# Design review: a minibinder against a Lewinellaceae HNH endonuclease

The binder covers a patch near the N-terminus of the target, an HNH endonuclease from Lewinellaceae, of which the sequence shown may be a single domain. The patch consists of a helix, the loop leading into it, and a second loop from further along the chain.

Target sequence: MSKTYIPQILRRQIRAAAGECCEYCLVPEAVAFASFHIDHIISEKQGGATSYPNLALACRPCNISKGASIVAYSGEWDEFTRLYHPRQDRWADHFELLESGLIKPLSRIAYGTLKIMGINDDARVTERGSLLERGIIVM

Starting binder, 65 residues: MTREEFKELLRRHYANYGVDNIDYSGVDNISDEEFERLRKEAEAYAGSPELMEQVYDKAADVLER

This is the structural model for those sequences.
Amino acid sequence: MSKTYIPQILRRQIRAAAGECCEYCLVPEAVAFASFHIDHIISEKQGGATSYPNLALACRPCNISKGASIVAYSGEWDEFTRLYHPRQDRWADHFELLESGLIKPLSRIAYGTLKIMGINDDARVTERGSLLERGIIVM
Amino acid sequence: MTREEFKELLRRHYANYGVDNIDYSGVDNISDEEFERLRKEAEAYAGSPELMEQVYDKAADVLER
Repeated sequence: MSKTYIPQILRRQIRAAAGECCEYCLVPEAVAFASFHIDHIISEKQGGATSYPNLALACRPCNISKGASIVAYSGEWDEFTRLYHPRQDRWADHFELLESGLIKPLSRIAYGTLKIMGINDDARVTERGSLLERGIIVM
Repeated sequence: MTREEFKELLRRHYANYGVDNIDYSGVDNISDEEFERLRKEAEAYAGSPELMEQVYDKAADVLER
């Protein structure tokens, strides 16, 4: 768990850029049980800088599941991919949120990201589906 | 250190984090007394990155008023 200093202004700018939602799974921080994290997209262990282009807001499940990972292996294609990058990629180019709460991958990068981060675990899909139905997440 | 020098100190600090869109005029808008407190802390804590974090975060509150 990183204890690296992140200036208050930078934390606020990242939260604003994220719309105060997890930048991987879209869950709003306002309805989450646990506080969200400002995460290094390229982990510090892998040499990632503490700077705006390398920081993202992540919910606790995405943060924990990602850990220090920066790549995914997909046995279906015997392939390594990088993970989705919230500061460089467009979410809609890689993912599609379905009314059920399922997040459909639109790329191999997205496929690996979803697996690594457990974004489509049954409970998480059910939660997002409920939030969509209640109008808390808007398509 | 002058208010202009303090603003440059802040600018360099935030630039190291990739932040370059801050309005530093808030440093001009505080009283001489409040500025002197910030200035003295910055000068006393120079050389300790950990202590300077406190100064930068106090300054952030000033900048966001």

In the starting model, the binder's first helix and following loop cover target Pro7, Ile9 and Leu10 and reach Thr50 and Tyr52. Its fourth helix runs past target Tyr5, Gln8, Ile9 and Arg12.

All structures and outcomes here are computed, and none comes from an experiment. Each trial mutates the current lead, initially the starting binder, and is compared with it.

## Trial 1: Y17I, E53K, A60L

These mutations are predicted to diminish binding sharply, and no reliable complex emerges. In the current lead, binder Tyr17, on the first helix, rests against target Tyr5, Pro7, Leu10 and Thr50. On the fourth helix, Glu53 touches target Tyr5 and Ala60 touches Ile9. Ring removal, charge reversal or added bulk could each be responsible.

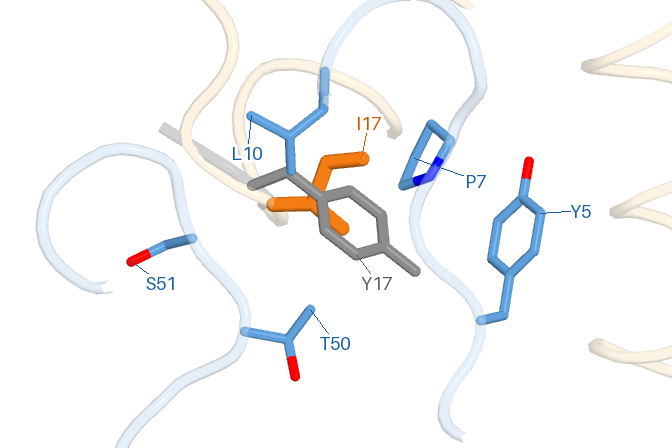
Y17I overlaid on the earlier pose near target Tyr5, Pro7, Leu10 and Thr50, with the old side chain gray, the new one orange and target residues blue. In every panel, a dashed line is a polar contact in that particular model; only those that persist from model to model count as bonds in the text.

## Trial 2: Y17F

The predicted effect is neutral, and the current lead stays. Binder Phe17 keeps tyrosine's packing and its backbone-to-backbone hydrogen bond with target Tyr52, while binder His13 settles against target Tyr5. The hydroxyl appears dispensable.

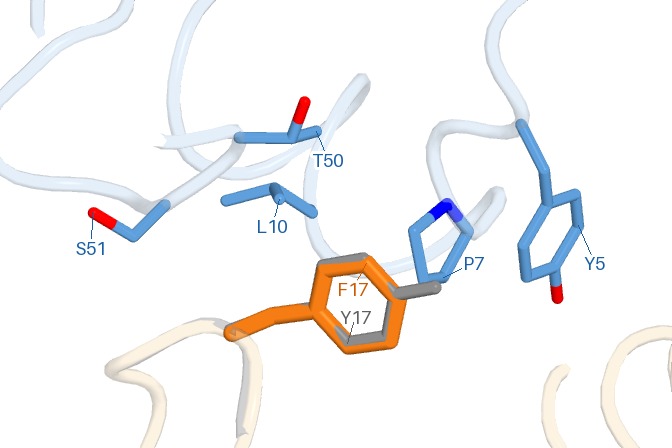
Y17F with target Tyr5, Pro7, Leu10 and Thr50.

## Trial 3: Y17Q

Y17Q is strongly disfavored by the calculation, which cannot place the binder with confidence. A flexible, polar amide probably makes a poor substitute for a flat ring against target Tyr5, Pro7 and Leu10.

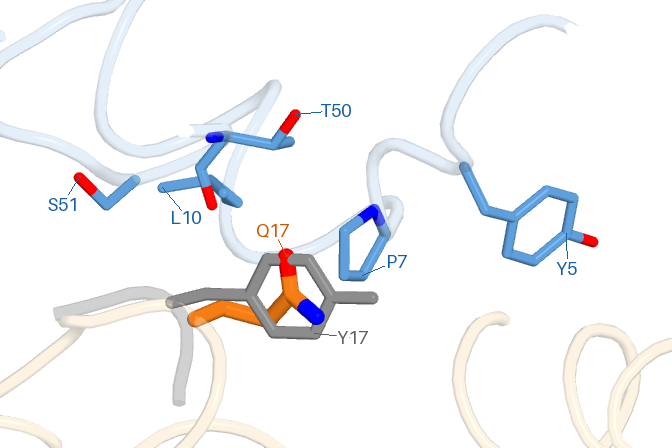
Y17Q with target Tyr5, Pro7, Leu10 and Thr50.

## Trial 4: Y14F, N16S, E53W

The modelled interaction gets weaker. On the binder's first helix, Phe14 still lies against target Pro7 and Ile9, and Ser16 grazes Thr50 as asparagine did. Binder Trp53 retains the contact with target Tyr5, and Glu64 gains one with Ile9. These contacts do not explain the decline.

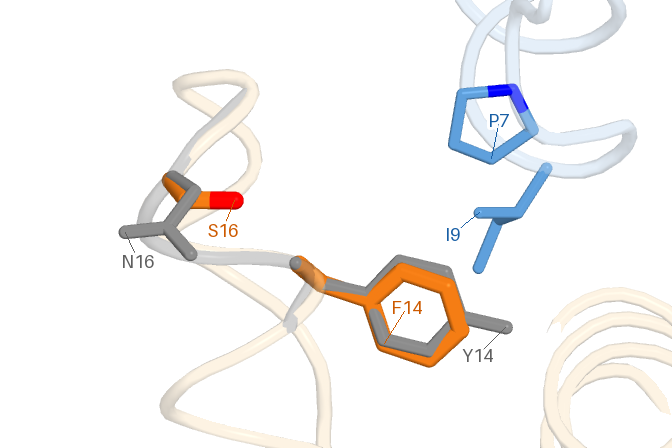
Y14F and N16S, with target Pro7 and Ile9.

## Trial 5: Y56F

Predicted binding is essentially unchanged, so the mutation is not kept. Either ring at this fourth-helix position only brushes target Tyr5, suggesting that the hydroxyl adds little.

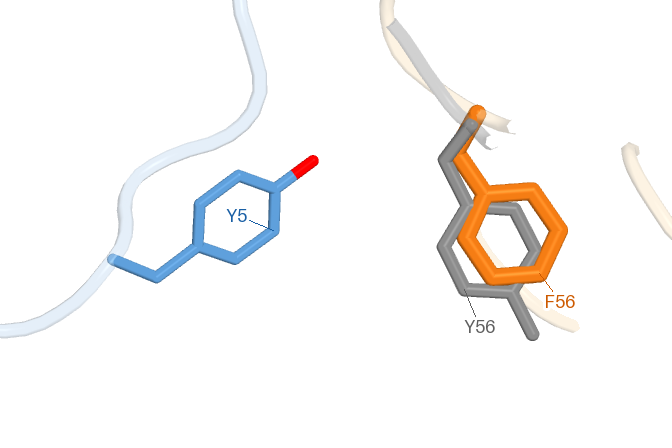
Y56F beside target Tyr5.

## Trial 6: Y14W, Y17H, E64R

The predicted effect is strongly negative, with no dependable pose. Tryptophan enlarges the binder ring that meets target Pro7 and Ile9, and histidine makes position 17 smaller and more polar. On the fourth helix, arginine replaces the glutamate that forms a salt bridge with target Arg12, inviting repulsion. Their separate costs are unknown.

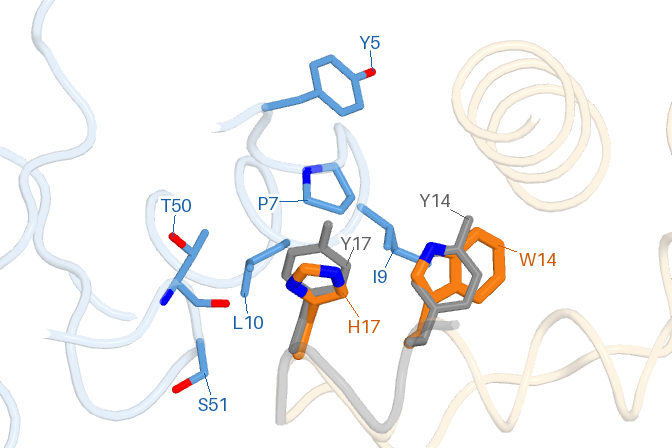
Y17H and Y14W with target Tyr5, Pro7, Ile9 and Leu10.

## Trial 7: H13Q, Y17K, V19L

Here the modelled interaction gets much weaker, and the binder's placement becomes uncertain. Binder His13 only skims target Tyr5 and Pro7 in the current lead, whereas Val19, in the loop, sits against Leu10. Putting a charged lysine into the largely nonpolar site of Tyr17 is a plausible cause, though leucine may also fit poorly.

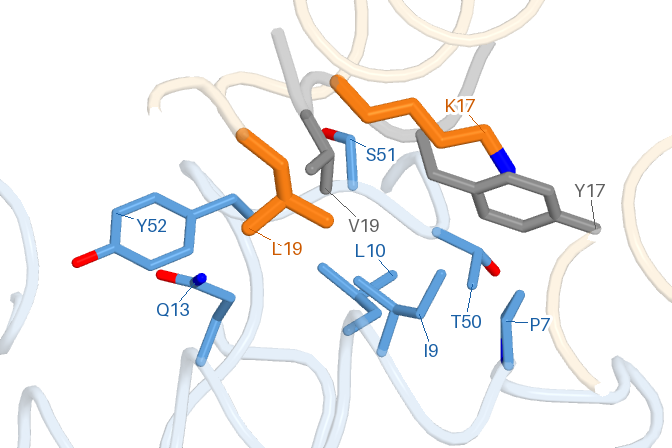
Y17K and V19L with target Pro7, Ile9, Leu10 and Thr50.

## Trial 8: D20Q

D20Q is predicted to boost binding and becomes the current lead. Asp20, in the binder's loop, has no consistent target contact. Gln20 forms a backbone hydrogen bond to target Gln13, while binder Asn21 loses its bond to that residue. Removing the charge may let the loop settle more comfortably.

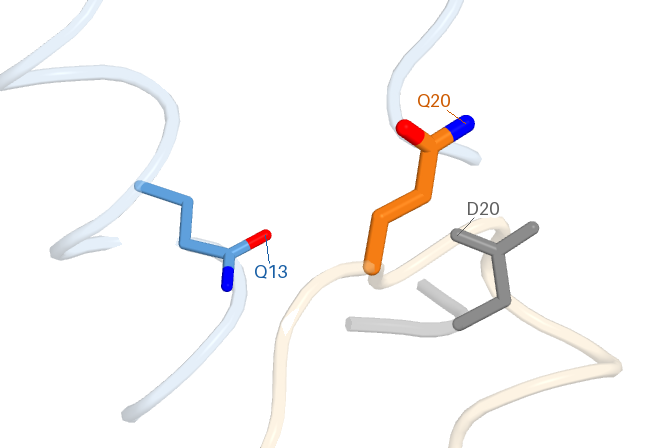
D20Q beside target Gln13.

## Trial 9: Y17F, G18L, V19I

The calculation heavily disfavors this combination and yields no trustworthy complex. In the current lead, binder Gly18 lies at the fringe of target Ser51 and Tyr52, and Val19 meets Leu10. Since Y17F alone was neutral, extra bulk at one or both loop positions is the likelier problem.

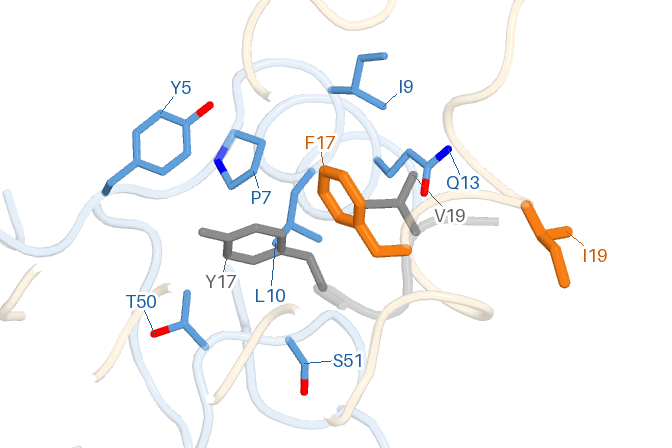
Y17F and V19I overlaid on the earlier pose near target Pro7, Ile9, Leu10 and Gln13.

## Trial 10: Y17F

With Gln20 now present, Y17F again leaves the modelled interaction about level and is not adopted. The ring's contacts and the backbone bond to target Tyr52 persist, and binder His13 once more leans on target Tyr5.

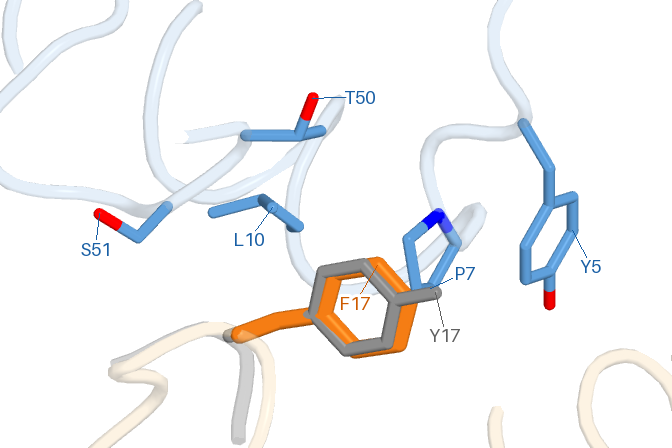
Y17F among target Tyr5, Pro7, Leu10 and Thr50.

## Trial 11: Y17F, G18L, A42V

This set is favored by the calculation, and all three mutations enter the current lead. Binder Phe17 preserves the ring's contacts, Leu18 reaches target Ser51 and Pro53, and Gln20 now rests on target Tyr52. Position 42, on the third helix, has no lasting target contact before or after.

Leucine's added nonpolar surface is a reasonable explanation, but it is not separated from A42V. The contrast with trial 9 casts suspicion on V19I, although that variant also lacks Val42.

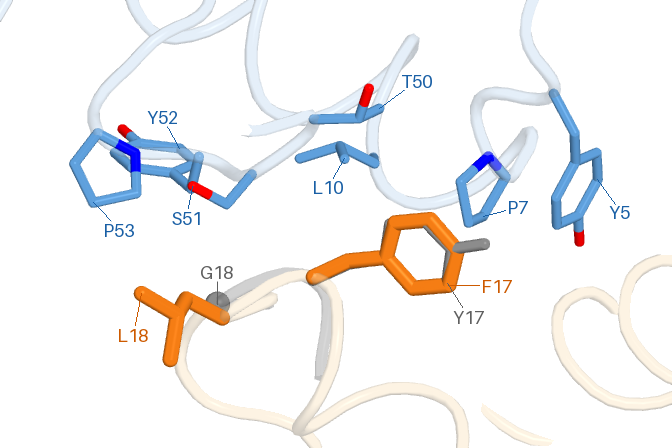
Y17F and G18L with target Tyr5, Leu10, Ser51, Tyr52 and Pro53.

## Trial 12: F17W, I22L, D57H

Predicted binding falls steeply, leaving no credible pose. Tryptophan enlarges the ring at binder position 17, and leucine reshapes the loop's contact with target Ile9. Histidine replaces fourth-helix Asp57, which lies against target Gln8 and hydrogen-bonds to its backbone. Any of these could disrupt the fit.

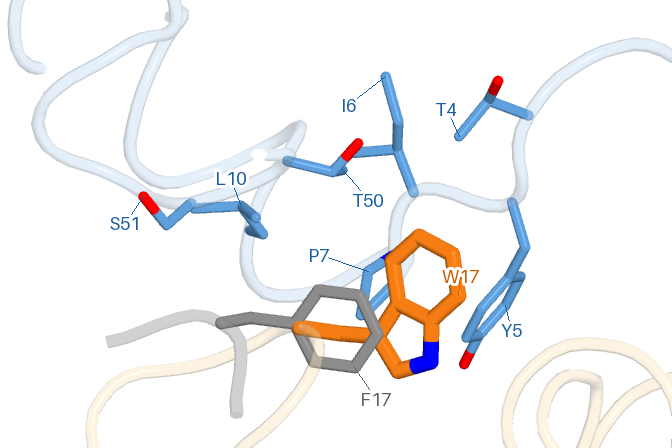
F17W overlaid on the earlier pose near target Tyr5, Pro7, Leu10 and Thr50.

## Trial 13: V19Y

The modelled interaction gets far weaker, and no convincing complex forms. Binder Val19 nestles against target Ile9 and Leu10 in the current lead, where a tyrosine ring probably lacks room. Tight spacing would also fit the losses in variants carrying leucine or isoleucine here.

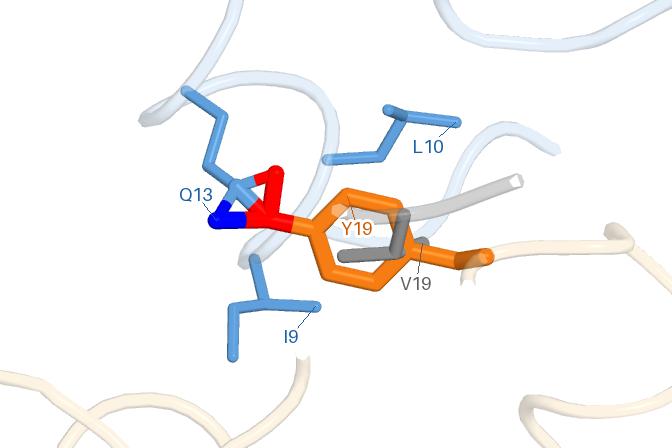
V19Y with target Ile9, Leu10 and Gln13.

## Trial 14: I22L

I22L has a large negative predicted effect, with the binder no longer reliably positioned. Binder Ile22 contacts target Ile9. Leucine is the same size but branches further from the backbone, so shape seems to matter, for either that contact or the loop's conformation. This mutation alone could account for trial 12.

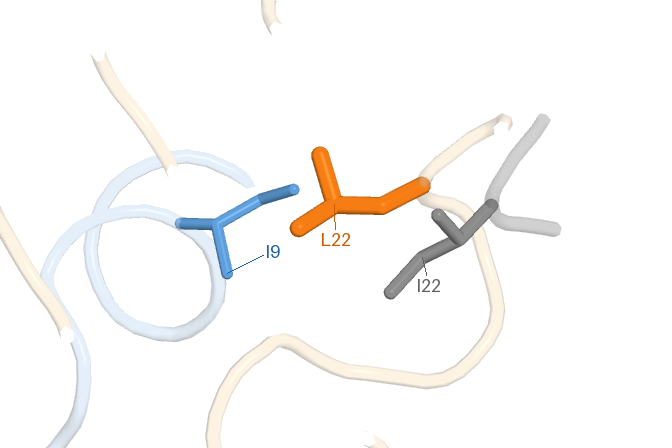
I22L overlaid on the earlier pose beside target Ile9.

## Trial 15: H13F, F17W, E64V

Together these are predicted to diminish binding greatly. Binder Trp17 keeps phenylalanine's contacts, but Phe13 loses histidine's hydrogen bond to target Tyr5 and most of its packing there. Val64 touches target Arg12 without glutamate's salt bridge, and binder positions 60 and 64 both lose target Ile9. Binder Asp57 gains contact with Tyr5. The missing polar bonds may explain the drop, though tryptophan could contribute.

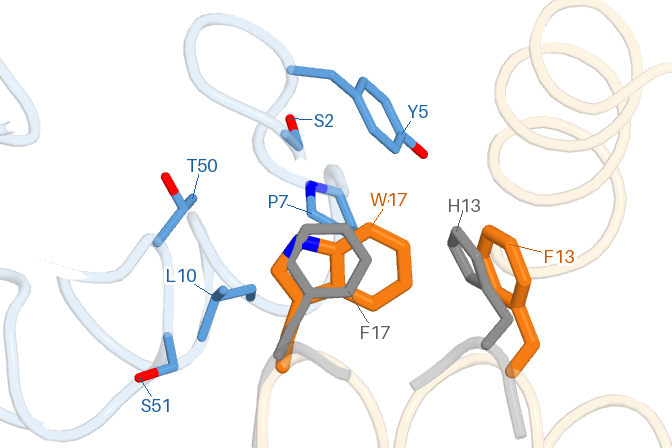
F17W and H13F with target Tyr5, Pro7, Leu10 and Thr50.

## Trial 16: A44K

The predicted effect is positive, and A44K joins the current lead. Neither alanine nor lysine at this third-helix position makes steady contact with the target, so the contacts offer no explanation. An indirect effect on the binder's fold or charge is possible.

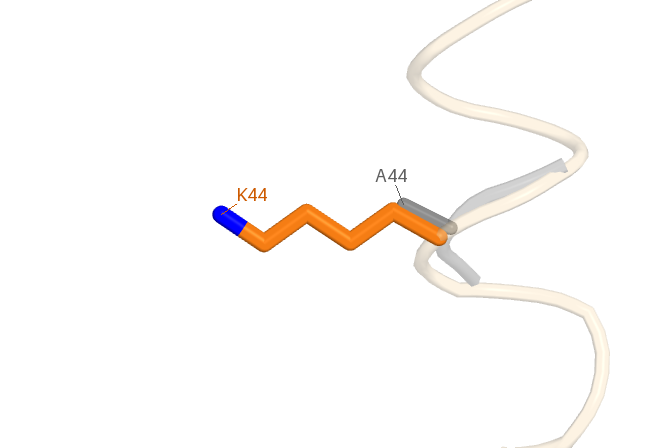
A44K, with no target residue near enough to be drawn.

## The resulting design

The best design carries Y17F, G18L, D20Q, A42V and A44K. It is predicted to bind much better than the starting binder, with a confidently modelled interface.

Final sequence: MTREEFKELLRRHYANFLVQNIDYSGVDNISDEEFERLRKEVEKYAGSPELMEQVYDKAADVLER

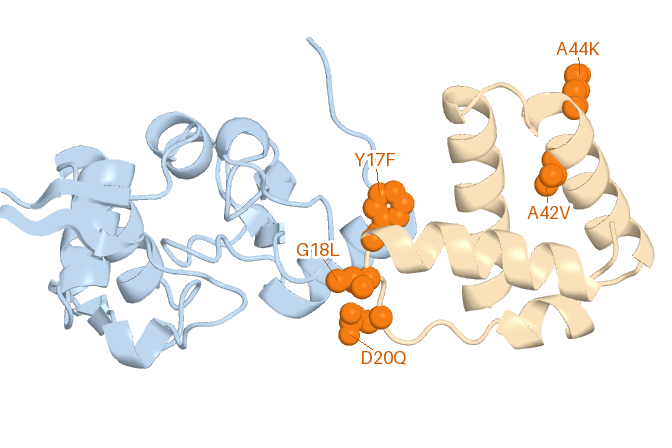
The whole final complex, with the target pale blue, the binder pale orange and side chains that differ from the start as orange spheres.

## What this target wants from a binder

The predictions favor a closely fitted nonpolar center. Binder position 17 suits phenylalanine or tyrosine, covering target Tyr5, Pro7, Leu10 and Thr50 while its backbone pairs with Tyr52. Around target Ile9, the favored design keeps Tyr14, Val19, Ile22 and Ala60. In the binder's loop, glutamine is preferred to aspartate at 20, and Leu18 extends coverage to target Pro53, though its benefit is never isolated.

At the rim, the favored design has binder His13 hydrogen-bonding to target Tyr5, Asp57 bonding to the Gln8 backbone, and Asp61 and Glu64 pairing with Arg12. Support for these is less direct, since they are either untested or mutated only in combinations.

The clearest changes to avoid are glutamine at binder position 17, tyrosine at 19 and leucine at 22, each enough alone for a large predicted loss. Combined mutations also suggest caution with other replacements for the ring at 17, any enlargement of Val19, and removal of the acid at 64.